# Nanobody variants against a Prochlorococcus DUF732 protein

The target was a DUF732 domain-containing protein from Prochlorococcus, possibly one domain of it. Its site comprised helices and adjoining loops, where acidic side chains lay beside nonpolar ones.

Target sequence: MKSFLFLLFLFSNSLYPVFSQSNLLESVKKNPNEARNICNKFREFNSKGISASSDKAIEYISKRNKLTPVNAEIFSIYVIGLHCPDII

Starting nanobody (VHH): EVQLLESGGGEVQPGGSLRLSCAASGFTISGKRMSWYRQAPGKQREWVSTIFPSGSTMYAESVKGRFTISRDNAKNTLYLQMSSLRAEDTAVYYCAKRELIYYGGREIFNLDYYWGQGTLVTVKP

Co-folded model of the target and the binder:
């Protein structure tokens, strides 16, 4: 009972592996100023020893962007990859 | 070993109430993100609710105002209080915890979760 390995399907009611991830990615690409603000917050977390993957950082993104926790994880991966790849 | 054990499911009439419990072992639920999911027959597992490290909560739109997530840190137990139950709430309910993976001493992104075995909630038509 350890794994949810196929979370490629991130919508709560259906299988959307490609479109779900594409919609989140497009949201990040269309809002570069917001993504940079999020990167600044992630750097603030990192300065306190808090990783962007932590439950605390995911809480911030989930509430800020009104995303389910899993979608907040995916959204954060896209923000970091496109705008601040040095974030940990 | 991380284990999650759900209980409290059963049959209920529409409009009824149930409280689900998830006894956690192998870790402390305090300060962790804990979630409830559900899976109706023939459907994908869907997110229901999450309680965050701060104690703040989030709910799926379909359950807002009817379900309340909470935890008792002394008992290491997560709860889902369900009220105003409807036929569409019939599902197996799972509690879930994100698997923590570290690389080089740093926590990294991981989409894998620990799950309980689930507890069945049936709302009669």
């Amino acid at each position: 009972m350890k794994s949810f390995l196929f979370l490629l399907f991130l919508f709560s009611n259906s299988l959307y592996p490609v479109f779900s991830q594409s919609n989140l990615l497009e949201s990040v690409k269309k809002n570069p100023n917001e993504a940079r603000n999020i990167c600044n917050k992630f750097r603030e977390f990192n300065s306190k020893g808090i990783s962007a993957s932590s439950d605390k950082a995911i809480e911030y993104i989930s509430k800020r962007n009104k995303l389910t926790p899993v979608n907040a994880e995916i959204f954060s991966i896209y923000v970091i990859g496109l705008h601040c790849p040095d974030i940990i | 070993e991380v284990q999650l054990l759900e209980s409290g499911g059963g049959e209920v009439q529409p409009g009824g109430s149930l409280r689900l419990s998830c006894a956690a072992s192998g870790f402390t639920i305090s300060g962790k993100r804990m979630s409830w999911y559900r899976q109706a027959p023939g459907k994908q597992r869907e997110w229901v609710s999450t309680i965050f490290p701060s104690g703040s909560t989030m709910y799926a739109e379909s359950v807002k105002g009817r379900f309340t997530i909470s935890r008792d840190n002394a008992k290491n137990t997560l709860y889902l209080q369900m009220s105003s139950l409807r036929a569409e709430d019939t599902a197996v309910y799972y509690c879930a915890k994100r698997e923590l993976i570290y690389y080089g001493g740093r926590e990294i992104f991981n989409l894998d979760y620990y799950w309980g075995q689930g507890t069945l909630v049936t709302v009669k038509p």

All structures and outcomes here were computed predictions, unverified by measurement. Residues were numbered sequentially along each chain, not by an antibody scheme. Each candidate made replacements in the baseline, the best binder so far, within its three binding loops (CDR1 to CDR3).

## CDR2 and the CDR3 aromatics

The first candidate combined p.Met58Arg, p.Ile108Thr and p.Phe109Asn. Binder Met58 had rested against target Ser62 and Lys63, binder Ile108 had grazed target Ser53, and binder Phe109 had covered target Ala52, Ser53, Ser76, Ile77 and Ile80. The variant was predicted to perform far worse than the baseline. No reliable pose emerged, perhaps partly because small, polar asparagine could not cover the target's isoleucines.

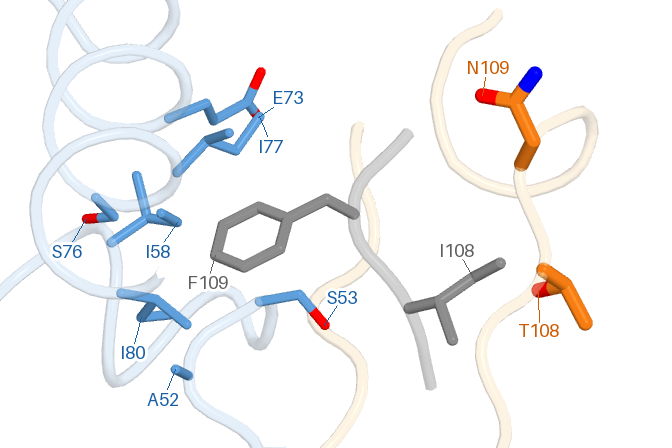
Replacements p.Phe109Asn and p.Ile108Thr on the earlier pose near target Ser53, Ile77 and Ile80, with old side chains gray, new ones orange and target residues blue. The close-ups each come from a single predicted structure, whose polar contacts are dashed; the text follows the consensus of the predictions, so the two can differ.

Next came p.Ser54Arg, p.Asp112Leu and p.Tyr113Trp. Binder Ser54 had hydrogen-bonded to target Glu59, and binder Asp112 had brushed the target's N-terminus. Binder Tyr113 had touched target Val70 and hydrogen-bonded to target Glu73 and the Ser3 backbone. This variant behaved as a compromised binder in the model. In a different pose, the arginine's backbone bonded to target Asp55, the leucine met target Leu15, and the tryptophan engaged target Ser14, Tyr16 and Val70. These contacts apparently did not repay those lost.

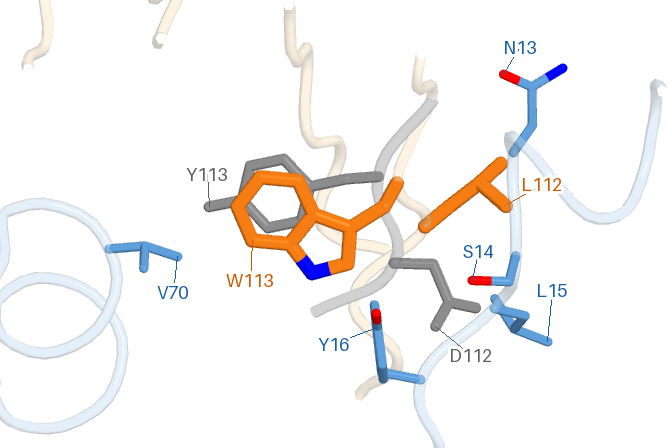
Replacements p.Tyr113Trp and p.Asp112Leu near target Leu15, Tyr16 and Val70, with the old binder laid onto the new pose.

Another candidate joined p.Thr50Val, at a contact with target Pro69, to p.Asp112Gly and p.Tyr113Ser. Next to the baseline, its predicted binding was far worse. It could not be placed reliably; losing the ring against target Val70 and loosening the loop with glycine may both have contributed.

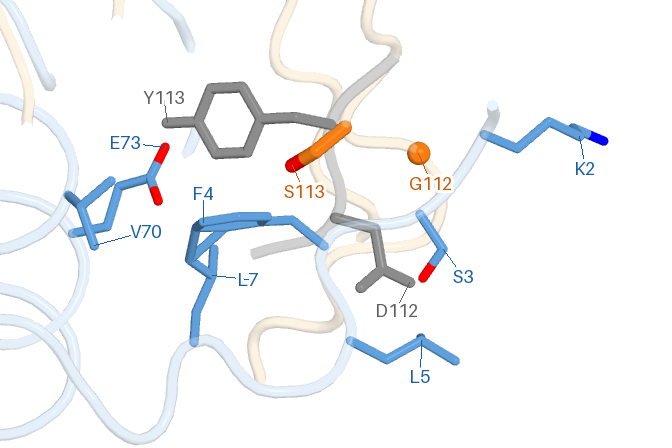
Replacements p.Tyr113Ser and p.Asp112Gly on the earlier pose near target Ser3, Val70 and Glu73.

With p.Ser54Asp and p.Phe109Tyr, which altered the partners of target Glu59 and Ile77, the binder ended up far weaker in prediction. Its pose was uncertain. Aspartate could have repelled the glutamate, and tyrosine's hydroxyl could have crowded the nonpolar patch.

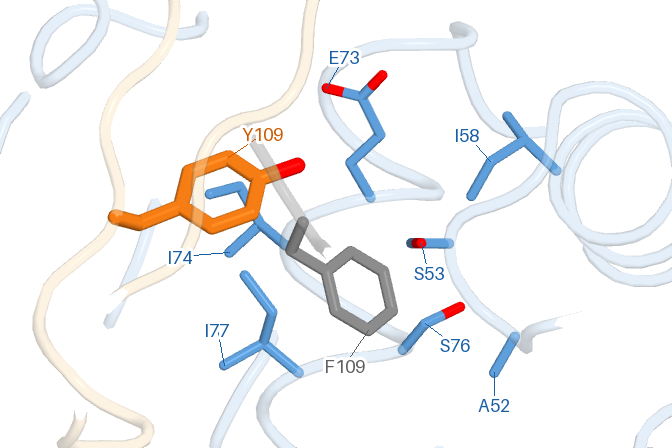
Replacement p.Phe109Tyr on the earlier pose near target Ala52, Ser76 and Ile77.

Replacements p.Phe52His and p.Ser54His changed residues touching target Glu59, and came with p.Phe109Ile. The variant was predicted to perform worse than the baseline. No dependable pose was found; branched isoleucine, although nonpolar, may have fitted less well than a flat ring.

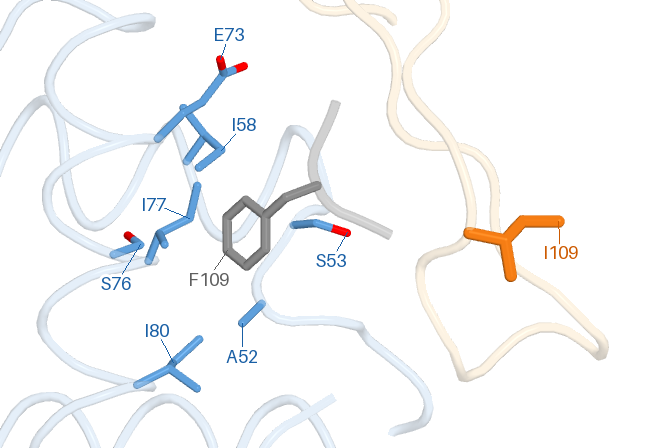
Replacement p.Phe109Ile on the earlier pose near target Ala52, Ile77 and Ile80.

## The flanks of CDR2 and CDR3

The pair p.Met58Ala and p.Tyr114Glu replaced side chains lying against target Ser62 and Lys63, and target Lys2, respectively. It behaved as a severely compromised binder in the model. Its placement was unresolved, possibly in part because alanine lacked methionine's reach.

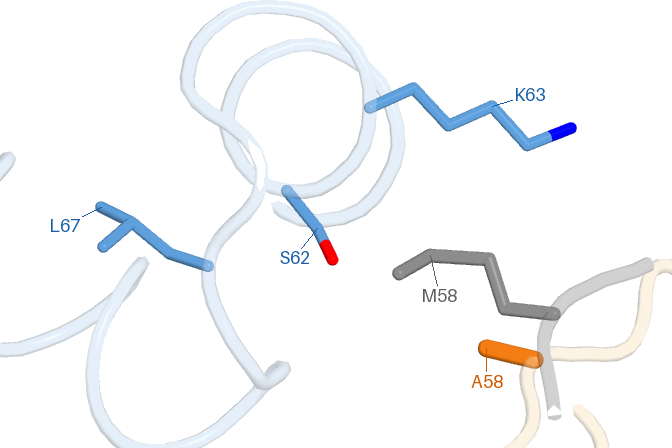
Replacement p.Met58Ala beside target Ser62, Lys63 and Leu67.

A further candidate carried p.Met58Asp, p.Glu99Val and p.Leu111Phe. Binder Glu99 had skimmed target Lys2, while binder Leu111 had leaned on target Glu73 and Ile74. Next to the baseline, predicted binding was far worse. No trustworthy pose resulted; charge at a packing position and extra bulk in CDR3 were both plausible causes.

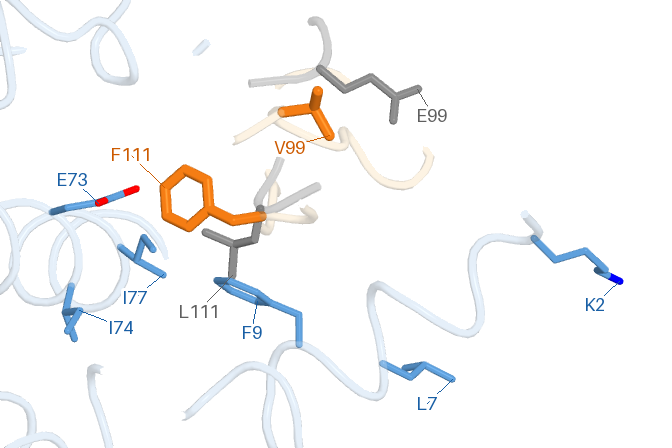
Replacements p.Leu111Phe and p.Glu99Val with target Lys2, Glu73 and Ile74.

With p.Thr50Arg and p.Ile108Leu, where the old residues had met target Pro69 and grazed target Ser53, the binder ended up far weaker in prediction. The pose was undetermined, and a long, charged arginine may not have fitted the threonine's space.

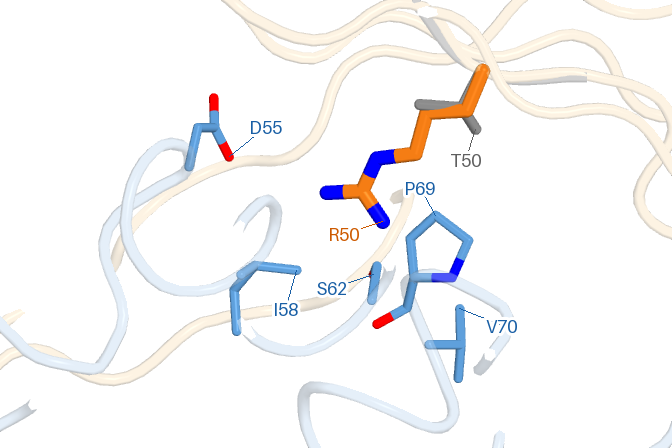
Replacement p.Thr50Arg on the earlier pose near target Ile58, Ser62 and Pro69.

Replacements p.Met58Tyr and p.Ile108Val revisited the packing at target Ser62 and Lys63 and the glancing contact with target Ser53. The variant was predicted to perform on par with the baseline, which was retained. Tyrosine lay against target Ser62 and Pro69, and valine made no stable contact. Extra packing by binder Trp47 and Phe52 may have offset losses that included the salt bridge from binder Arg98 to target Asp55.

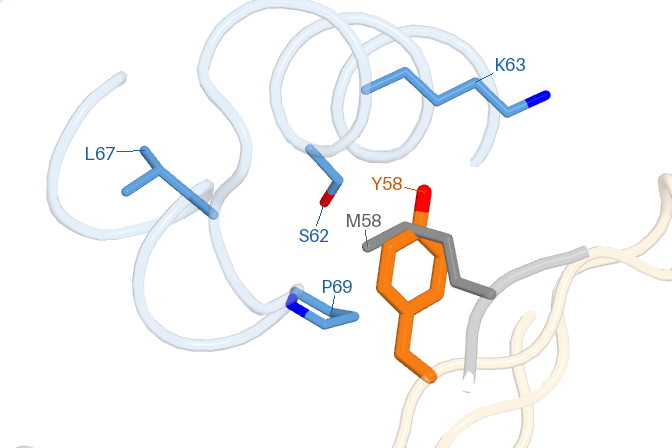
Replacement p.Met58Tyr beside target Ser62, Lys63 and Pro69.

Replacement p.Ser56Lys removed a hydroxyl bonded to target Glu59 and Lys63, and came with p.Phe109Tyr and p.Tyr113Asp. The variant behaved as a much poorer binder in the model. It had no reliable pose; lysine near target Lys63 and aspartate near target Glu73 could each have brought like charges together.

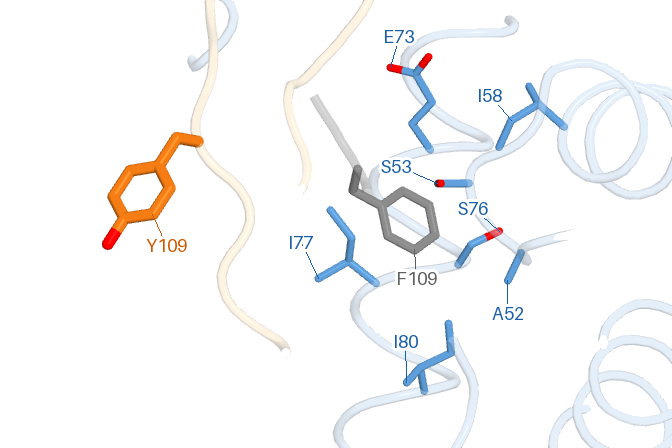
Replacement p.Phe109Tyr on the earlier pose near target Glu73, Ile77 and Ile80.

## CDR1 and CDR3 at the interface margin

The next candidate combined p.Met34Ile, p.Glu99Val and p.Tyr103Leu. Of the old residues, the glutamate had lightly touched target Lys2, and the others had no persistent target contact. Next to the baseline, predicted binding was far better, and all three replacements were carried forward. None of the new residues steadily touched the target. Binder Pro53 gained packing on target Glu59, while binder Ser56 lost its bond to target Lys63. These contacts did not explain the gain, which may have reflected loop shape.

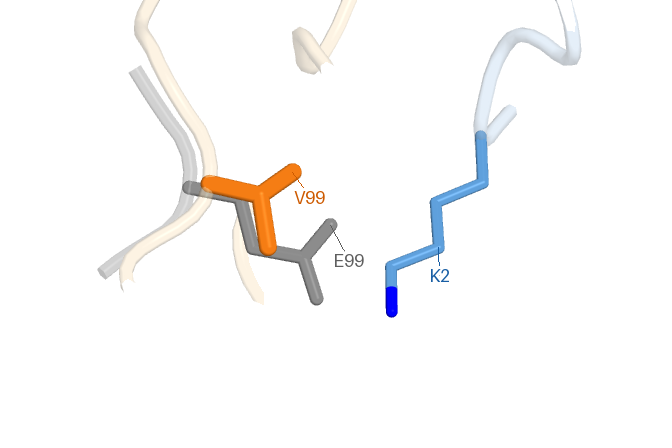
Replacement p.Glu99Val with target Lys2.

## The acidic patch and its neighbours

Replacement p.Met58His, beside target Ser62, was paired with p.Arg98Gly. Binder Arg98 had formed salt bridges with target Asp55 and Glu73 and bonded to the target Ser53 backbone. The binder ended up far weaker than the new baseline in prediction. No pose was dependable, plausibly in part because glycine offered those acids no countercharge.

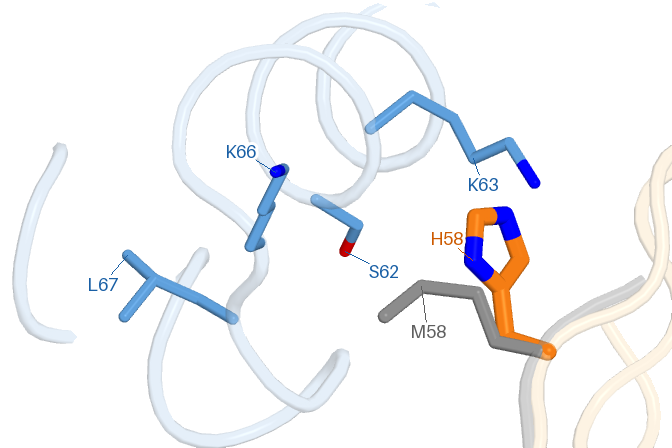
Replacement p.Met58His on the earlier pose near target Ser62, Lys66 and Leu67.

Replacements p.Pro53Gln and p.Glu107Met exchanged a proline resting on target Asp55 and Glu59 and a glutamate whose backbone bonded to target Ser53. The variant was predicted to perform about as well as the baseline and was not adopted. Methionine kept the backbone bond and packed against target Ser53 and Ser54. This perhaps balanced glutamine's faint contacts and the losses at binder Arg33, including its salt bridge to target Glu73.

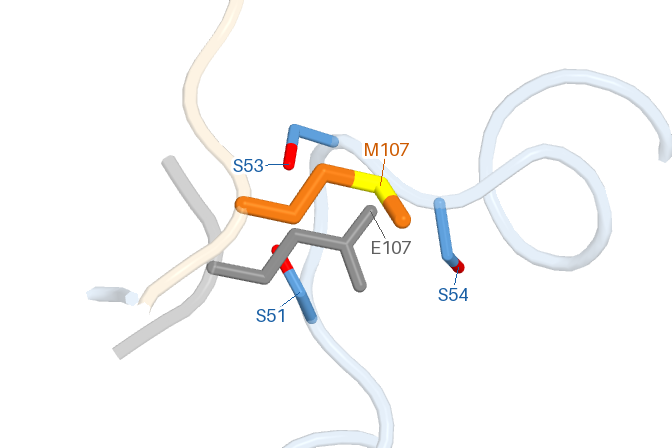
Replacement p.Glu107Met beside target Ser51, Ser53 and Ser54.

Together, p.Thr50Trp, p.Arg98Gln and p.Phe109Asn altered the partners of target Pro69, the acidic pair and the isoleucine patch. The variant behaved as a severely compromised binder in the model. It could not be positioned reliably, and crowding, lost charge or lost packing could each have been responsible.

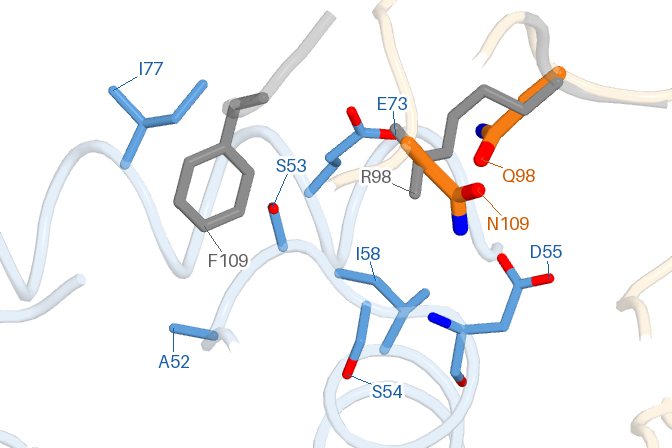
Replacements p.Phe109Asn and p.Arg98Gln on the earlier pose near target Asp55, Glu73 and Ile77.

The pair p.Arg98Lys and p.Glu107Asp changed residues that had both bonded to target Ser53. Next to the baseline, predicted binding was worse. The pose shifted, lysine bridged only to target Glu73, and aspartate scarcely reached target Ser53. Preserving charge was apparently not enough to preserve geometry in this combination.

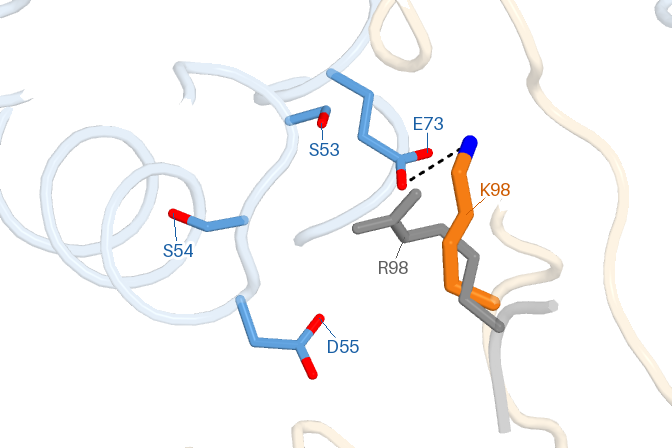
Replacement p.Arg98Lys with target Ser53, Asp55 and Glu73.

Replacement p.Phe52Leu removed a ring now lying across target Glu59, Ser62 and Pro69, and came with p.Ile108Val. The binder ended up far weaker in prediction, without a reliable pose. Because the valine had been tolerated in another combination, ring loss seemed the likelier cause, although it was not isolated.

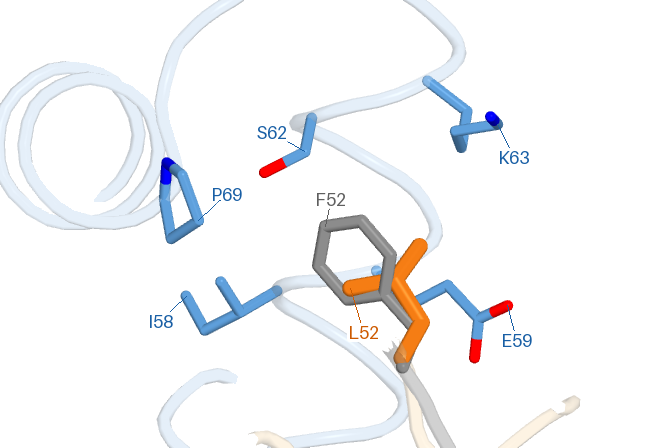
Replacement p.Phe52Leu on the earlier pose near target Glu59, Ser62 and Pro69.

Replacements p.Pro53His and p.Ser54Tyr enlarged residues that had, respectively, packed against and hydrogen-bonded to target Glu59. The variant was predicted to perform far worse than the baseline. In a shifted pose, histidine touched target Asp55, tyrosine found no steady partner, and binder Thr57 lost its backbone bond to target Lys63. The bulkier turn probably could not sit as closely against the helix.

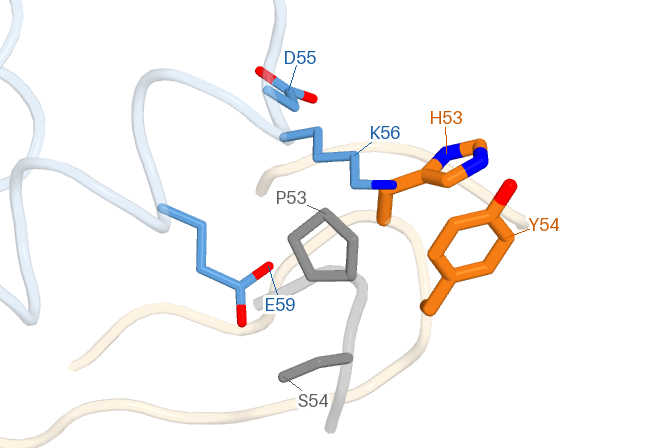
Replacements p.Pro53His and p.Ser54Tyr with target Asp55, Lys56 and Glu59.

Replacement p.Phe52Gly removed the ring beside target Glu59, while p.Leu111Val shortened a side chain touching target Phe6, Glu73 and Ile74. The variant behaved as a much poorer binder in the model. Its pose was unresolved, consistent with lost packing in both loops.

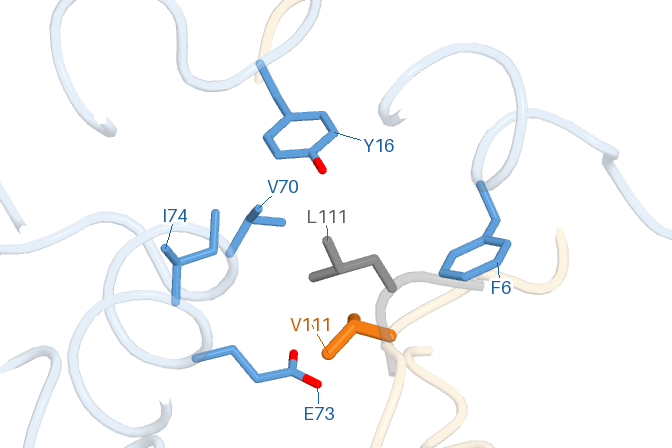
Replacement p.Leu111Val on the earlier pose near target Phe6, Glu73 and Ile74.

Another candidate paired p.Arg33Ser with p.Arg98Lys. Both arginines had bridged to target Asp55 and Glu73, and binder Arg33 had also touched target Ile58 and Pro69. Next to the baseline, predicted binding was better, and both replacements were kept. Serine retained packing and a backbone bond to target Asp55; lysine held target Glu73 and the Ser53 backbone. Binder Phe52, Met58 and Glu107 gained packing on target Lys63, Leu67 and Ser54, respectively. Since the same lysine had fared worse alongside p.Glu107Asp, context probably mattered, with the smaller pair perhaps relieving crowding between positive side chains.

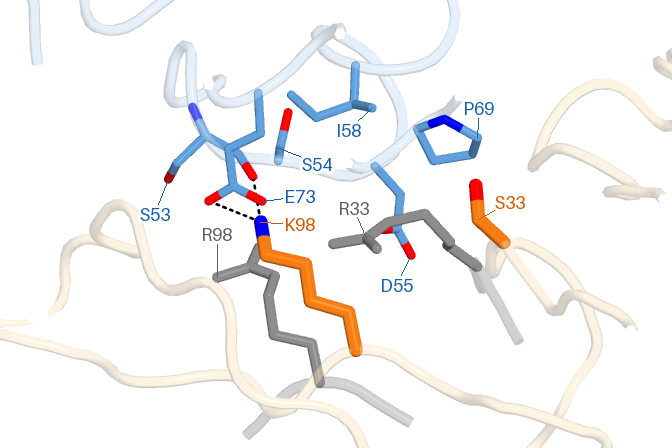
Replacements p.Arg33Ser and p.Arg98Lys with target Ser53, Asp55 and Glu73.

## The whole interface

The best design carried p.Arg33Ser, p.Met34Ile, p.Arg98Lys, p.Glu99Val and p.Tyr103Leu. It was predicted to bind far better than the start, with a confidently modelled interface.

Final sequence: EVQLLESGGGEVQPGGSLRLSCAASGFTISGKSISWYRQAPGKQREWVSTIFPSGSTMYAESVKGRFTISRDNAKNTLYLQMSSLRAEDTAVYYCAKKVLIYLGGREIFNLDYYWGQGTLVTVKP

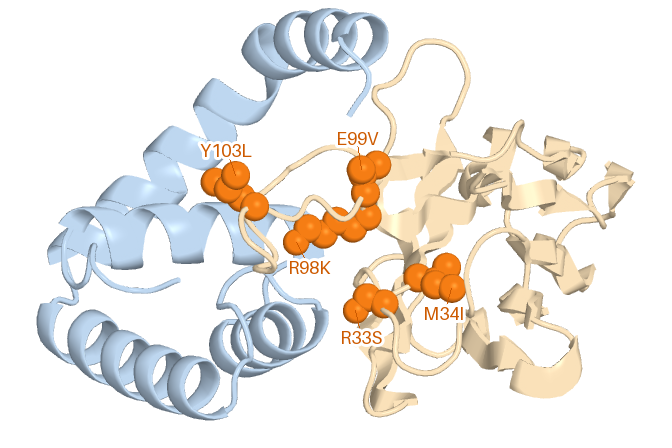
The final complex, with the target pale blue, the binder pale orange and side chains differing from the start as orange spheres.

The predictions favored nonpolar packing around a compact polar centre, although no replacement was tested alone. In CDR3, this meant binder Phe109 over target Ile77 and Ile80, binder Leu111 against target Ile74, and binder Tyr113 against target Val70. In CDR2, they favored binder Phe52, small hydroxyl groups at binder positions 54 and 56 for target Glu59, a compact residue at binder position 50, and methionine or tyrosine at binder position 58.

Facing target Asp55 and Glu73, the preferred binder pairing was Ser33 with positively charged Lys98, despite fewer salt bridges. Binder Ile34, Val99 and Leu103 were favored as a group without steady target contact. The predictions disfavored combinations that replaced binder Phe52 or Phe109, removed the positive charge at binder position 98, or put bulk or charge at binder positions 50 and 54.